Mutating a nanobody against 7,8-dihydroneopterin aldolase

The target was 7,8-dihydroneopterin aldolase from Blastochloris.

Target sequence: MSGHAGDRLFVTGLTLHAFHGCHAFEAKLGQRFVLDLVLELDLAAAAASDRLEDTASYDAIVEVARDAFCSRRFKLVEAAAGAVADALLAAFERLECVRVTVHKPNAPLEAVFADVGATLVRRRPQS

Starting nanobody (the binder), numbered sequentially along the chain: QVQLVESGGGLVQAGGSLRLSCAASGSTVSRYNMGWYRQAPGKQREVVATSLRSGVKYYADSVKGRFTISRDNDKNTVDLQMNNLKPEDTADYYCRAIRWDSSGSYNEYWGQGTQVTVSS

Modelled complex:
């Protein structure tokens, strides 16, 4: 955190139909997934300027996340979350860290539950 | 529906450059999220570069700074300029077009690919 700890953008409840999972019927029929995204970046410039070029637009964030999440099938939600995180970091140079939570509420388990999922945190590598 | 044909692949020495072109027909590239993907023997197909309808572009870490994706609406093409090529860039390269319709349905189109070989 480079002196702007706590600054972030978020998208909560992005609902997507996708085919991730280990079972053949998941690949054939798909199911509902829900994404929560938290993007850490310095927002001071955007807060001062009120200009879109100084932030990352929600439209672009959603477009990137949907493309990455749905553009190929993954067996594991961890891998799907990683793909979304990598795409967001690649698309937004000013993004320092991203947290991607993938919810799989209809996971085919022999259990009664409200939700299952994974949260992946990716930070921009130093270079 | 859109049909995609890649061209520009070939053999090049490490450090060299190639320009791949994806020619679209049946529809305009402006209606699609466009991308270049590659697949090396024995590996999974991976994204190389993406150009979204919104104008957002992004690249795989392994090619950032070396590759540039661009659109030409007049020619109805999406090109990949590849500079400072390395042997690890050797792969079949594929163009992809994707569109989400108003119902949320996903439409995906691929070209047949063009081979790039980078020799040391």
């Amino acid at each position: 955190m480079s002196g702007h700890a706590g600054d972030r953008l978020f998208v909560t409840g992005l609902t997507l139909h996708a085919f991730h999972g280990c079972h053949a019927f998941e690949a054939k029929l798909g199911q509902r997934f829900v994404l929560d995204l938290v993007l850490e970046l310095d927002l001071a410039a955007a807060a001062a300027s009120d200009r879109l070029e100084d932030t990352a637009s929600y439209d672009a964030i959603v477009e990137v996340a949907r493309d990455a999440f749905c553009s190929r099938r993954f067996k594991l939600v961890e891998a799907a979350a990683g793909a979304v995180a990598d795409a967001l970091l690649a698309a937004f140079e000013r993004l320092e860290c991203v947290r991607v939570t993938v919810h799989k509420p209809n996971a085919p388990l022999e259990a009664v539950f409200a939700d299952v999922g994974a949260t992946l945190v990716r930070r921009r590598p130093q270079s | 529906q859109v049909q995609l044909v890649e061209s520009g692949g070939g053999l090049v020495q490490a450090g060299g450059s190639l320009r791949l072109s994806c020619a679209a027909s049946g529809s305009t590239v402006s209606r699609y999220n466009m991308g270049w993907y590659r697949q090396a023997p024995g590996k999974q197909r991976e994204v190389v570069a993406t150009s979204l309808r919104s104008g957002v572009k992004y690249y795989a870490d392994s090619v950032k700074g070396r590759f540039t994706i661009s659109r030409d609406n007049d020619k109805n093409t999406v090109d990949l300029q590849m500079n400072n090529l390395k042997p690890e860039d050797t792969a079949d390269y594929y163009c992809r077009a994707i569109r989400w319709d108003s119902s949320g349905s996903y439409n995906e189109y691929w070209g047949q690919g063009t081979q790039v070989t980078v020799s040391s």

All structures and binding outcomes below were predicted by computation, and none came from an assay.

Variant 1. Thr28Ser + Leu52Thr was made in the starting design, which served as the first lead. The binder's Thr28, in CDR1, had no consistent contact with the target, while Leu52, in CDR2, rested against the target's helical residues Glu63, Val64 and Asp67. Introducing the pair sharply lowered the predicted affinity, and the lead was unchanged. The model could not place the variant reliably. Shortening an interface leucine seemed the likelier cause, but this variant could not separate the two mutations.

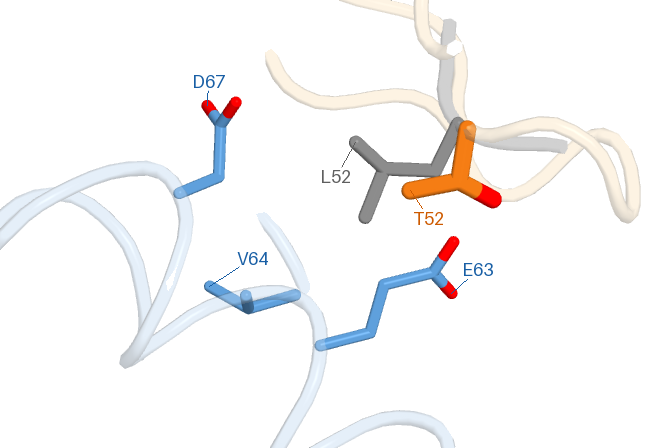
Leu52Thr laid onto the earlier design's pose beside target Glu63, Val64 and Asp67, with the old side chain gray, the new one orange and target residues blue. In every panel, a dashed line is a polar contact in that particular model; the discussion ignores those that don't recur across predictions.

Variant 2. Lys57Val changed a CDR2 residue that only grazed the target's Ala91. Per the model, binding moved upward, and this variant became the current lead. Val57 made no lasting contact, although the binder's Trp100 now also packed against the target's Asp67. The contacts did not readily explain the gain. Valine favors extended backbones, so it may have steadied this stretch of CDR2.

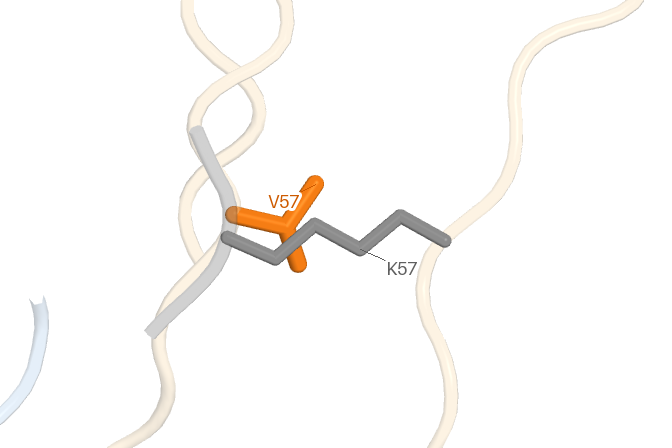
Lys57Val, with no target residue near enough to be drawn.

Variant 3. Val56Ile + Arg96Ser altered two loops. Val56, in CDR2, brushed the target's Ala60, Val64 and Ala91. Arg96, in CDR3, formed a salt bridge with the target's Asp67 and a hydrogen bond to the backbone of Cys70. Given these mutations, the model expected greatly diminished binding, and both were discarded. No dependable pose emerged. Serine has neither the reach nor the charge of arginine, and isoleucine may have crowded its neighbors, so either could have been responsible.

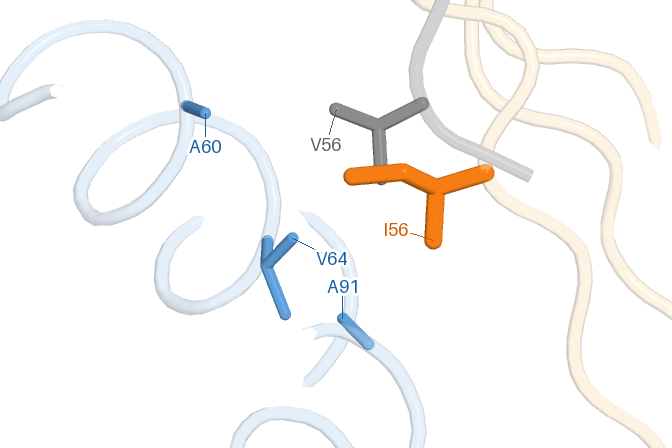
Val56Ile beside target Ala60, Val64 and Ala91.

Variant 4. Ile98Tyr enlarged a CDR3 residue that lay in slight contact with the target's Asp67 and Cys70. The predicted consequence was that binding worsened, so Ile98 stayed. Tyr98 packed against Asp67 and hydrogen-bonded to it, and the binder's Tyr106 gained contact with the target's Ser71. However, Arg96 lost both its salt bridge and its bond to the Cys70 backbone. The tyrosine apparently competed with the arginine for the same part of the helix, showing how a new contact can come at a neighbor's expense.

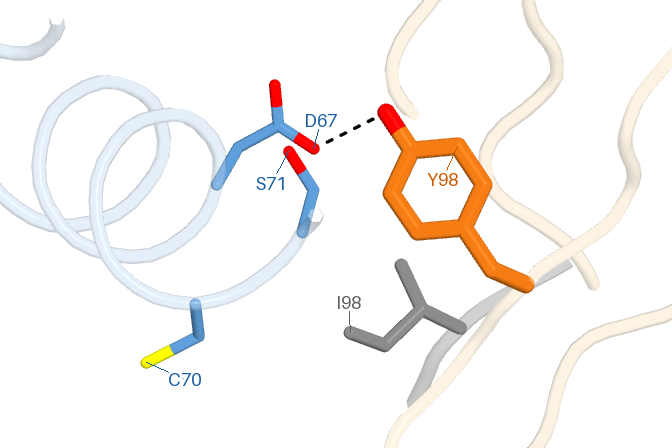
Ile98Tyr beside target Asp67, Cys70 and Ser71.

Variant 5. Tyr58Ile + Tyr59Gly replaced adjacent aromatic residues in CDR2. Tyr58 covered the target's Val64, Ala87, Ala90 and Ala91 and hydrogen-bonded to Asp67, whereas Tyr59 only skimmed Ala90. The computed effect on binding was strongly negative, and the pair was dropped. The variant had no well-defined position on the target. A broad ring plausibly suited this alanine-rich patch better than a branched side chain, but glycine could also have loosened the backbone.

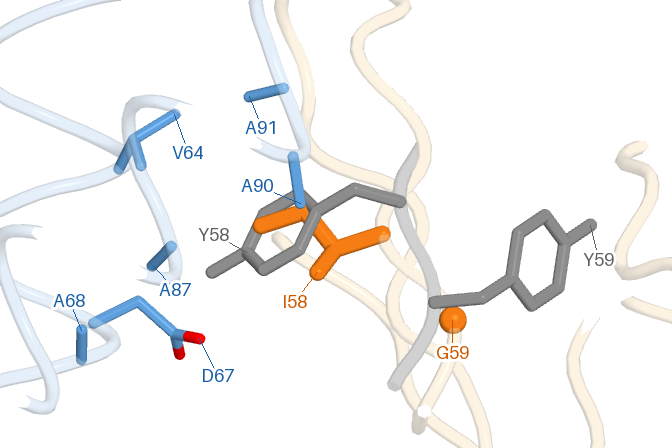
Tyr58Ile + Tyr59Gly near target Val64, Asp67, Ala87, Ala90 and Ala91.

Variant 6. Trp100Phe put a smaller ring in CDR3, where the tryptophan lay against the target's Arg66, Asp67 and Cys70. Predicted affinity increased relative to the current lead, and the mutation was carried forward with Lys57Val. Phe100 kept those contacts and also reached the target's Leu16, on a strand. The compact, wholly nonpolar ring probably fitted between helix and strand better than the bulkier indole.

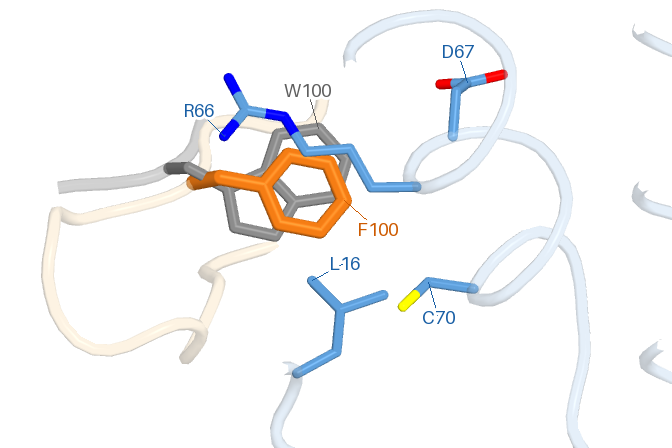
Trp100Phe among target Leu16, Arg66, Asp67 and Cys70.

Variant 7. Leu52Thr was next made alone, replacing the leucine that sat on the target's Glu63, Val64 and Asp67. Introducing it greatly lowered the predicted affinity, and Leu52 was retained. Thr52 still touched the acidic pair but no longer reached Val64. The binder's Tyr58 came away from Ala90 and Ala91, and its Gln44 lost a hydrogen bond to the target's Arg72. New contacts from the binder's Tyr37, Val47 and Thr50 to Ser71, Arg72 and Asp67, respectively, did not compensate. In this background, the shorter side chain seemed to let the binder shift off the hydrophobic patch.

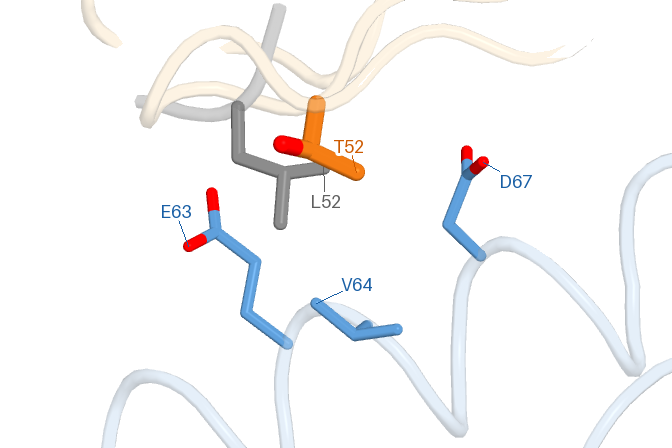
Leu52Thr beside target Glu63, Val64 and Asp67.

Variant 8. Phe100Tyr added a hydroxyl to the ring that contacted the target's Leu16, Arg66, Asp67 and Cys70. Per the model, binding moved steeply downward, so the current lead stood. Tyr100 hydrogen-bonded to the side chain and backbone of Asp67 but left Leu16. The binder's Gly104 lost its backbone pairing with the target's His17, and Tyr37 lost its packing on Ser71. The binder's Lys64 gained a salt bridge to Glu93, and Tyr106 a bond to the Cys70 backbone. The hydroxyl's need for a polar partner probably drew CDR3 away from the strand, which cost more than the added bonds returned.

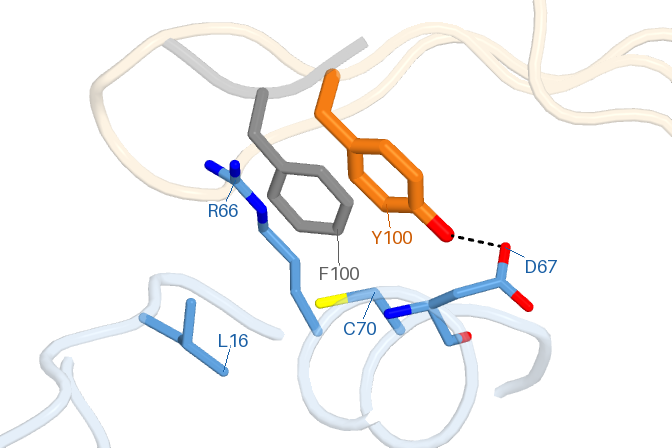
Phe100Tyr with target Leu16, Arg66, Asp67 and Cys70.

Variant 9. Leu52His placed an imidazole where leucine packed against the target's Glu63, Val64 and Asp67. Given this mutation, the model expected much poorer binding, and it was not kept. No trustworthy pose was found, leaving no new contacts to examine. Histidine might seem a good partner for acidic residues, but its rigid, polar ring may have been the wrong shape for the space over Val64.

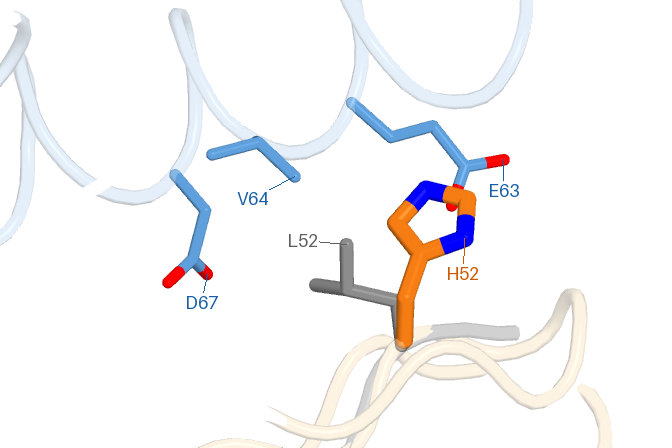
Leu52His laid onto the earlier design's pose beside target Glu63, Val64 and Asp67.

Variant 10. Gly104Arg added a long, charged side chain to the CDR3 residue whose backbone hydrogen-bonded to that of the target's His17. The predicted result was weaker binding, and glycine stayed. Arg104 only grazed His17, the backbone bond was gone, and the binder's Phe100 lost Leu16. Glycine's small size and conformational freedom probably allowed the loop to lie close against the strand.

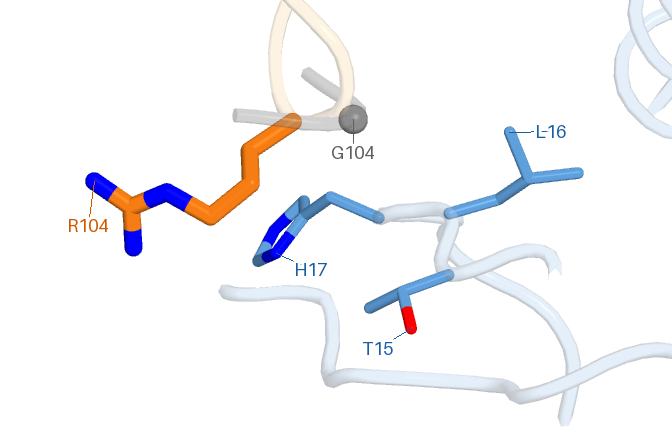
Gly104Arg beside target Thr15, Leu16 and His17.

Variant 11. Arg96Ser + Phe100Leu changed two CDR3 residues. Arg96 bonded to the target's Asp67 and the Cys70 backbone, and Phe100 packed against Leu16, Arg66, Asp67 and Cys70. The modelled effect on binding was severely negative, and neither mutation was adopted. The model could not settle on a pose. A charge pair and a flat packing surface had been removed together, so their shares of the loss were unknown.

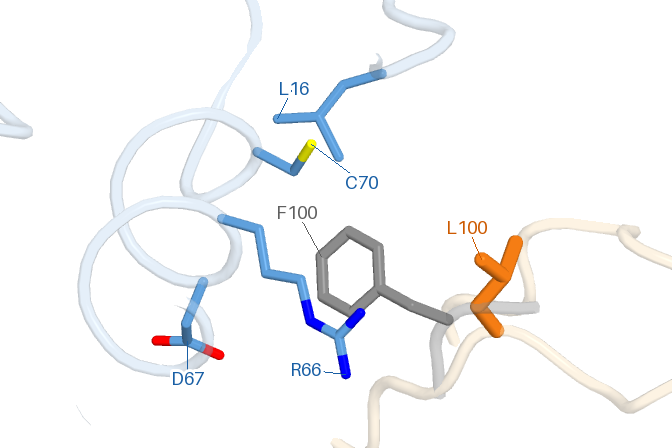
Phe100Leu laid onto the earlier design's pose among target Leu16, Arg66, Asp67 and Cys70.

Variant 12. Ser103Tyr enlarged a CDR3 residue in marginal contact with the target's Thr15. Predicted affinity roughly matched that of the current lead, which was kept. Tyr103 found no regular partner and presumably faced solvent. The salt bridge from the binder's Arg96 to Asp67 disappeared without an evident penalty, a caution against explaining any outcome by that bond alone.

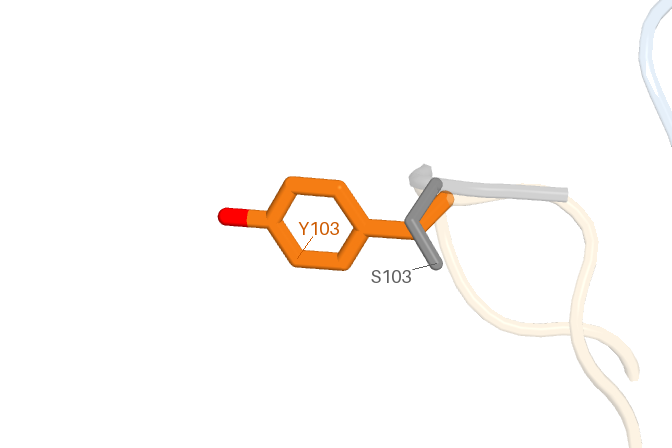
Ser103Tyr, with no target residue close enough to be shown.

Variant 13. Arg96Lys + Phe100Gln replaced the arginine bonded to the target's Asp67 and Cys70, and the ring lying between Leu16 and the helix. Introducing the pair drastically lowered the predicted affinity, and it was discarded. Lys96 kept the charge but bonded to the backbone of the target's Ser71 instead, and Gln100 made no stable contact. The binder's Ile98 gained packing on Ser71, while the Tyr37 contact with Ser71, the Gln44 bond to Arg72 and the Gly104 pairing with His17 were lost. CDR3 appeared to have lost its seating, though neither mutation could be singled out.

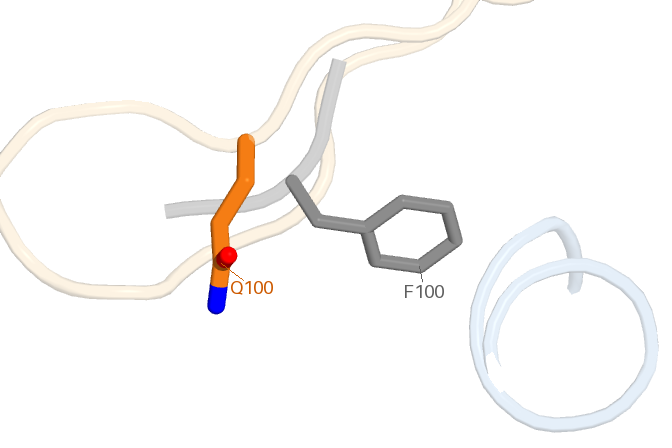
Phe100Gln, with the old binder laid onto the new pose and no target residue near enough to be drawn.

Variant 14. Asn33Val changed a CDR1 residue that lightly touched the target's Glu63 and Asp67. Per the model, binding moved far downward, and the current lead remained. The variant could not be placed with confidence. A branched, nonpolar side chain may have sat badly beside two carboxylates, or disturbed the neighboring binder loops.

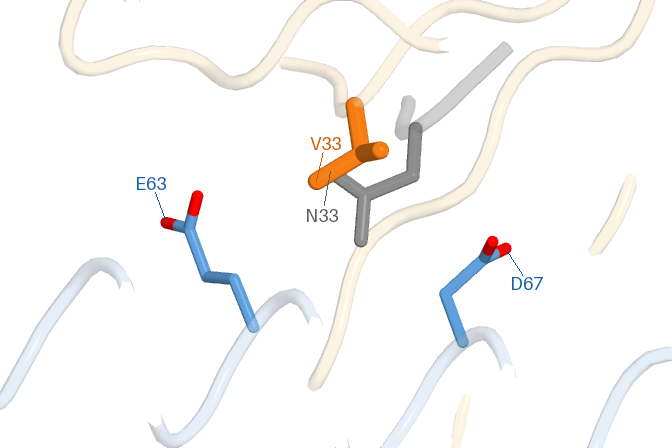
Asn33Val beside target Glu63 and Asp67.

Variant 15. Asn33Ser put a smaller polar residue at the same position, at the edge of the target's Glu63 and Asp67. Given this mutation, the model expected improved binding, and the variant became the current lead. Ser33 touched the same residues just as lightly, so the contacts did not account for the gain. Taken with the valine result, it suggested a tight, polar spot where less bulk helped.

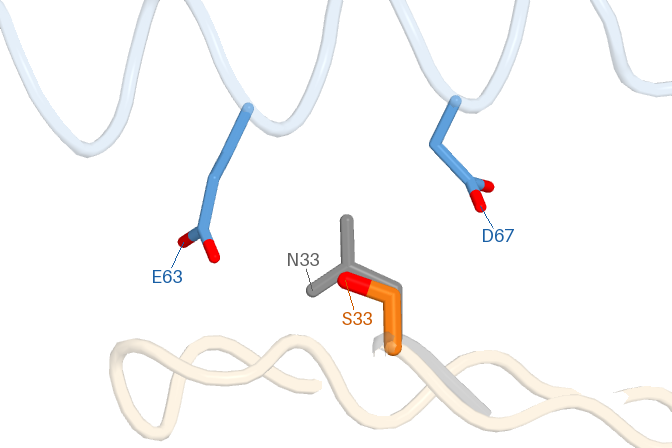
Asn33Ser beside target Glu63 and Asp67.

Variant 16. Ser105Tyr + Glu108Leu changed two CDR3 residues. Ser105 just reached the target's His17, and Glu108 had no persistent contact. The predicted consequence was that binding improved, and both mutations were carried forward. Tyr105 packed against His17 and hydrogen-bonded to it, while Leu108 brushed Cys70 and Ser71. The binder's Ile98 now packed on Cys70, the backbone of its Arg45 bonded to the target's Arg72, and Arg96 exchanged its bond to the Cys70 backbone for one to Ser71. Tyr58 lost its hydrogen bond to Asp67. Ring contact with the histidine may have helped, as may removing a negative charge near an acidic helix, but neither was tested alone.

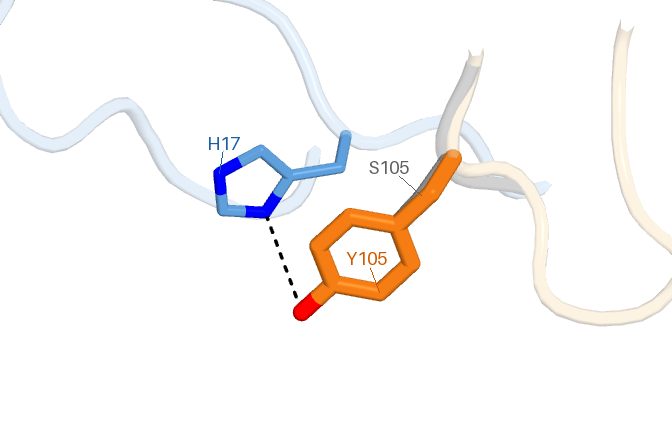
Ser105Tyr beside target His17.

Variant 17. Tyr106Ile replaced a CDR3 ring that packed against the target's Phe19 and Cys70 and hydrogen-bonded to the Cys70 backbone. The computed effect on binding was negative, so tyrosine was retained. Ile106 kept only the packing on Cys70. The binder's Phe100 also lost Leu16 and Asp67, and Gly104 lost its pairing with His17. By spanning the target's loop and helix, the tyrosine probably held the rest of CDR3 in position.

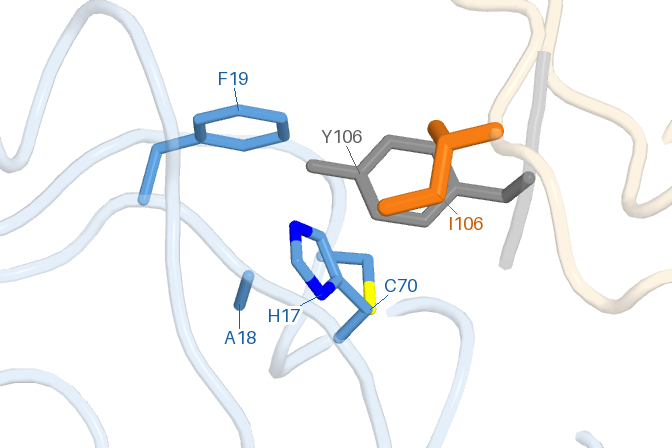
Tyr106Ile near target His17, Ala18, Phe19 and Cys70.

Variant 18. Leu52Thr was made in the current lead, where leucine still rested on the target's Glu63, Val64 and Asp67. Predicted affinity was about equal to that of the lead, which was not replaced. Thr52 packed against Glu63 and hydrogen-bonded to it, the binder's Ser33 bonded to Asp67, and Val56 packed on Ala60. These contacts may have offset the lost leucine packing, helped by the mutations acquired since variant 7. The cost of a mutation thus depended on the sequence around it.

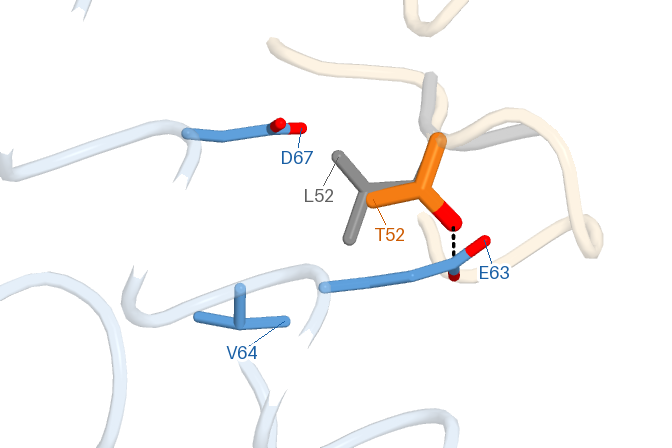
Leu52Thr with target Glu63, Val64 and Asp67.

The best design overall was variant 16, carrying Asn33Ser + Lys57Val + Trp100Phe + Ser105Tyr + Glu108Leu. It was predicted to bind far better than the starting design, and its interface was modelled with confidence.

Final sequence: QVQLVESGGGLVQAGGSLRLSCAASGSTVSRYSMGWYRQAPGKQREVVATSLRSGVVYYADSVKGRFTISRDNDKNTVDLQMNNLKPEDTADYYCRAIRFDSSGYYNLYWGQGTQVTVSS

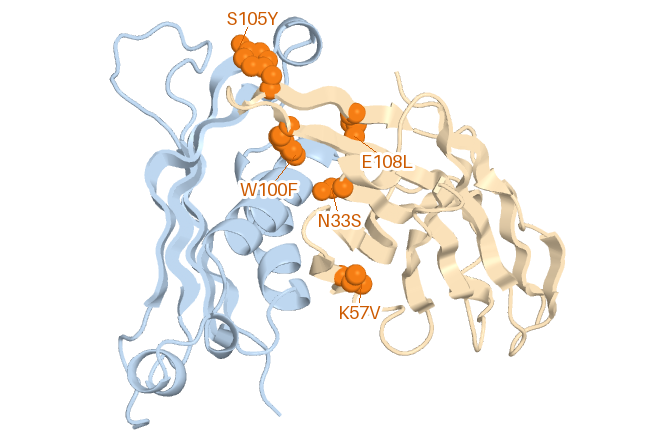
The whole final complex, with the target pale blue, the binder pale orange and the side chains that differ from the start as orange spheres.

The predictions favored a binder that covered the target's helix from Glu63 to Ser71 and reached the surfaces on either side. On one side, the binder's Tyr58 lay across Val64, Ala87, Ala90 and Ala91, and Leu52 packed on the helix, with threonine tolerated there only in the final background. Arg53 and Ser54 hydrogen-bonded to the target's Glu63, and position 33 did best with a small polar side chain. Arg96 paired with Asp67, although it was never mutated alone. The framework added contacts from Tyr37, Arg45 and Lys64 to the target's Ser71, Arg72 and Glu93, respectively.

On the other side, the predictions favored a compact nonpolar ring at binder position 100 to reach the target's Leu16, glycine at 104 to pair with the His17 backbone, and tyrosine at 106 to span Phe19 and Cys70. Tyrosine at 105 with leucine at 108 was favored as a pair. The predictions argued against valine at 33, histidine at 52, tyrosine at 98 or 100, arginine at 104 and isoleucine at 106. More generally, they disfavored new hydrogen bonds that came at the cost of established packing or neighboring bonds.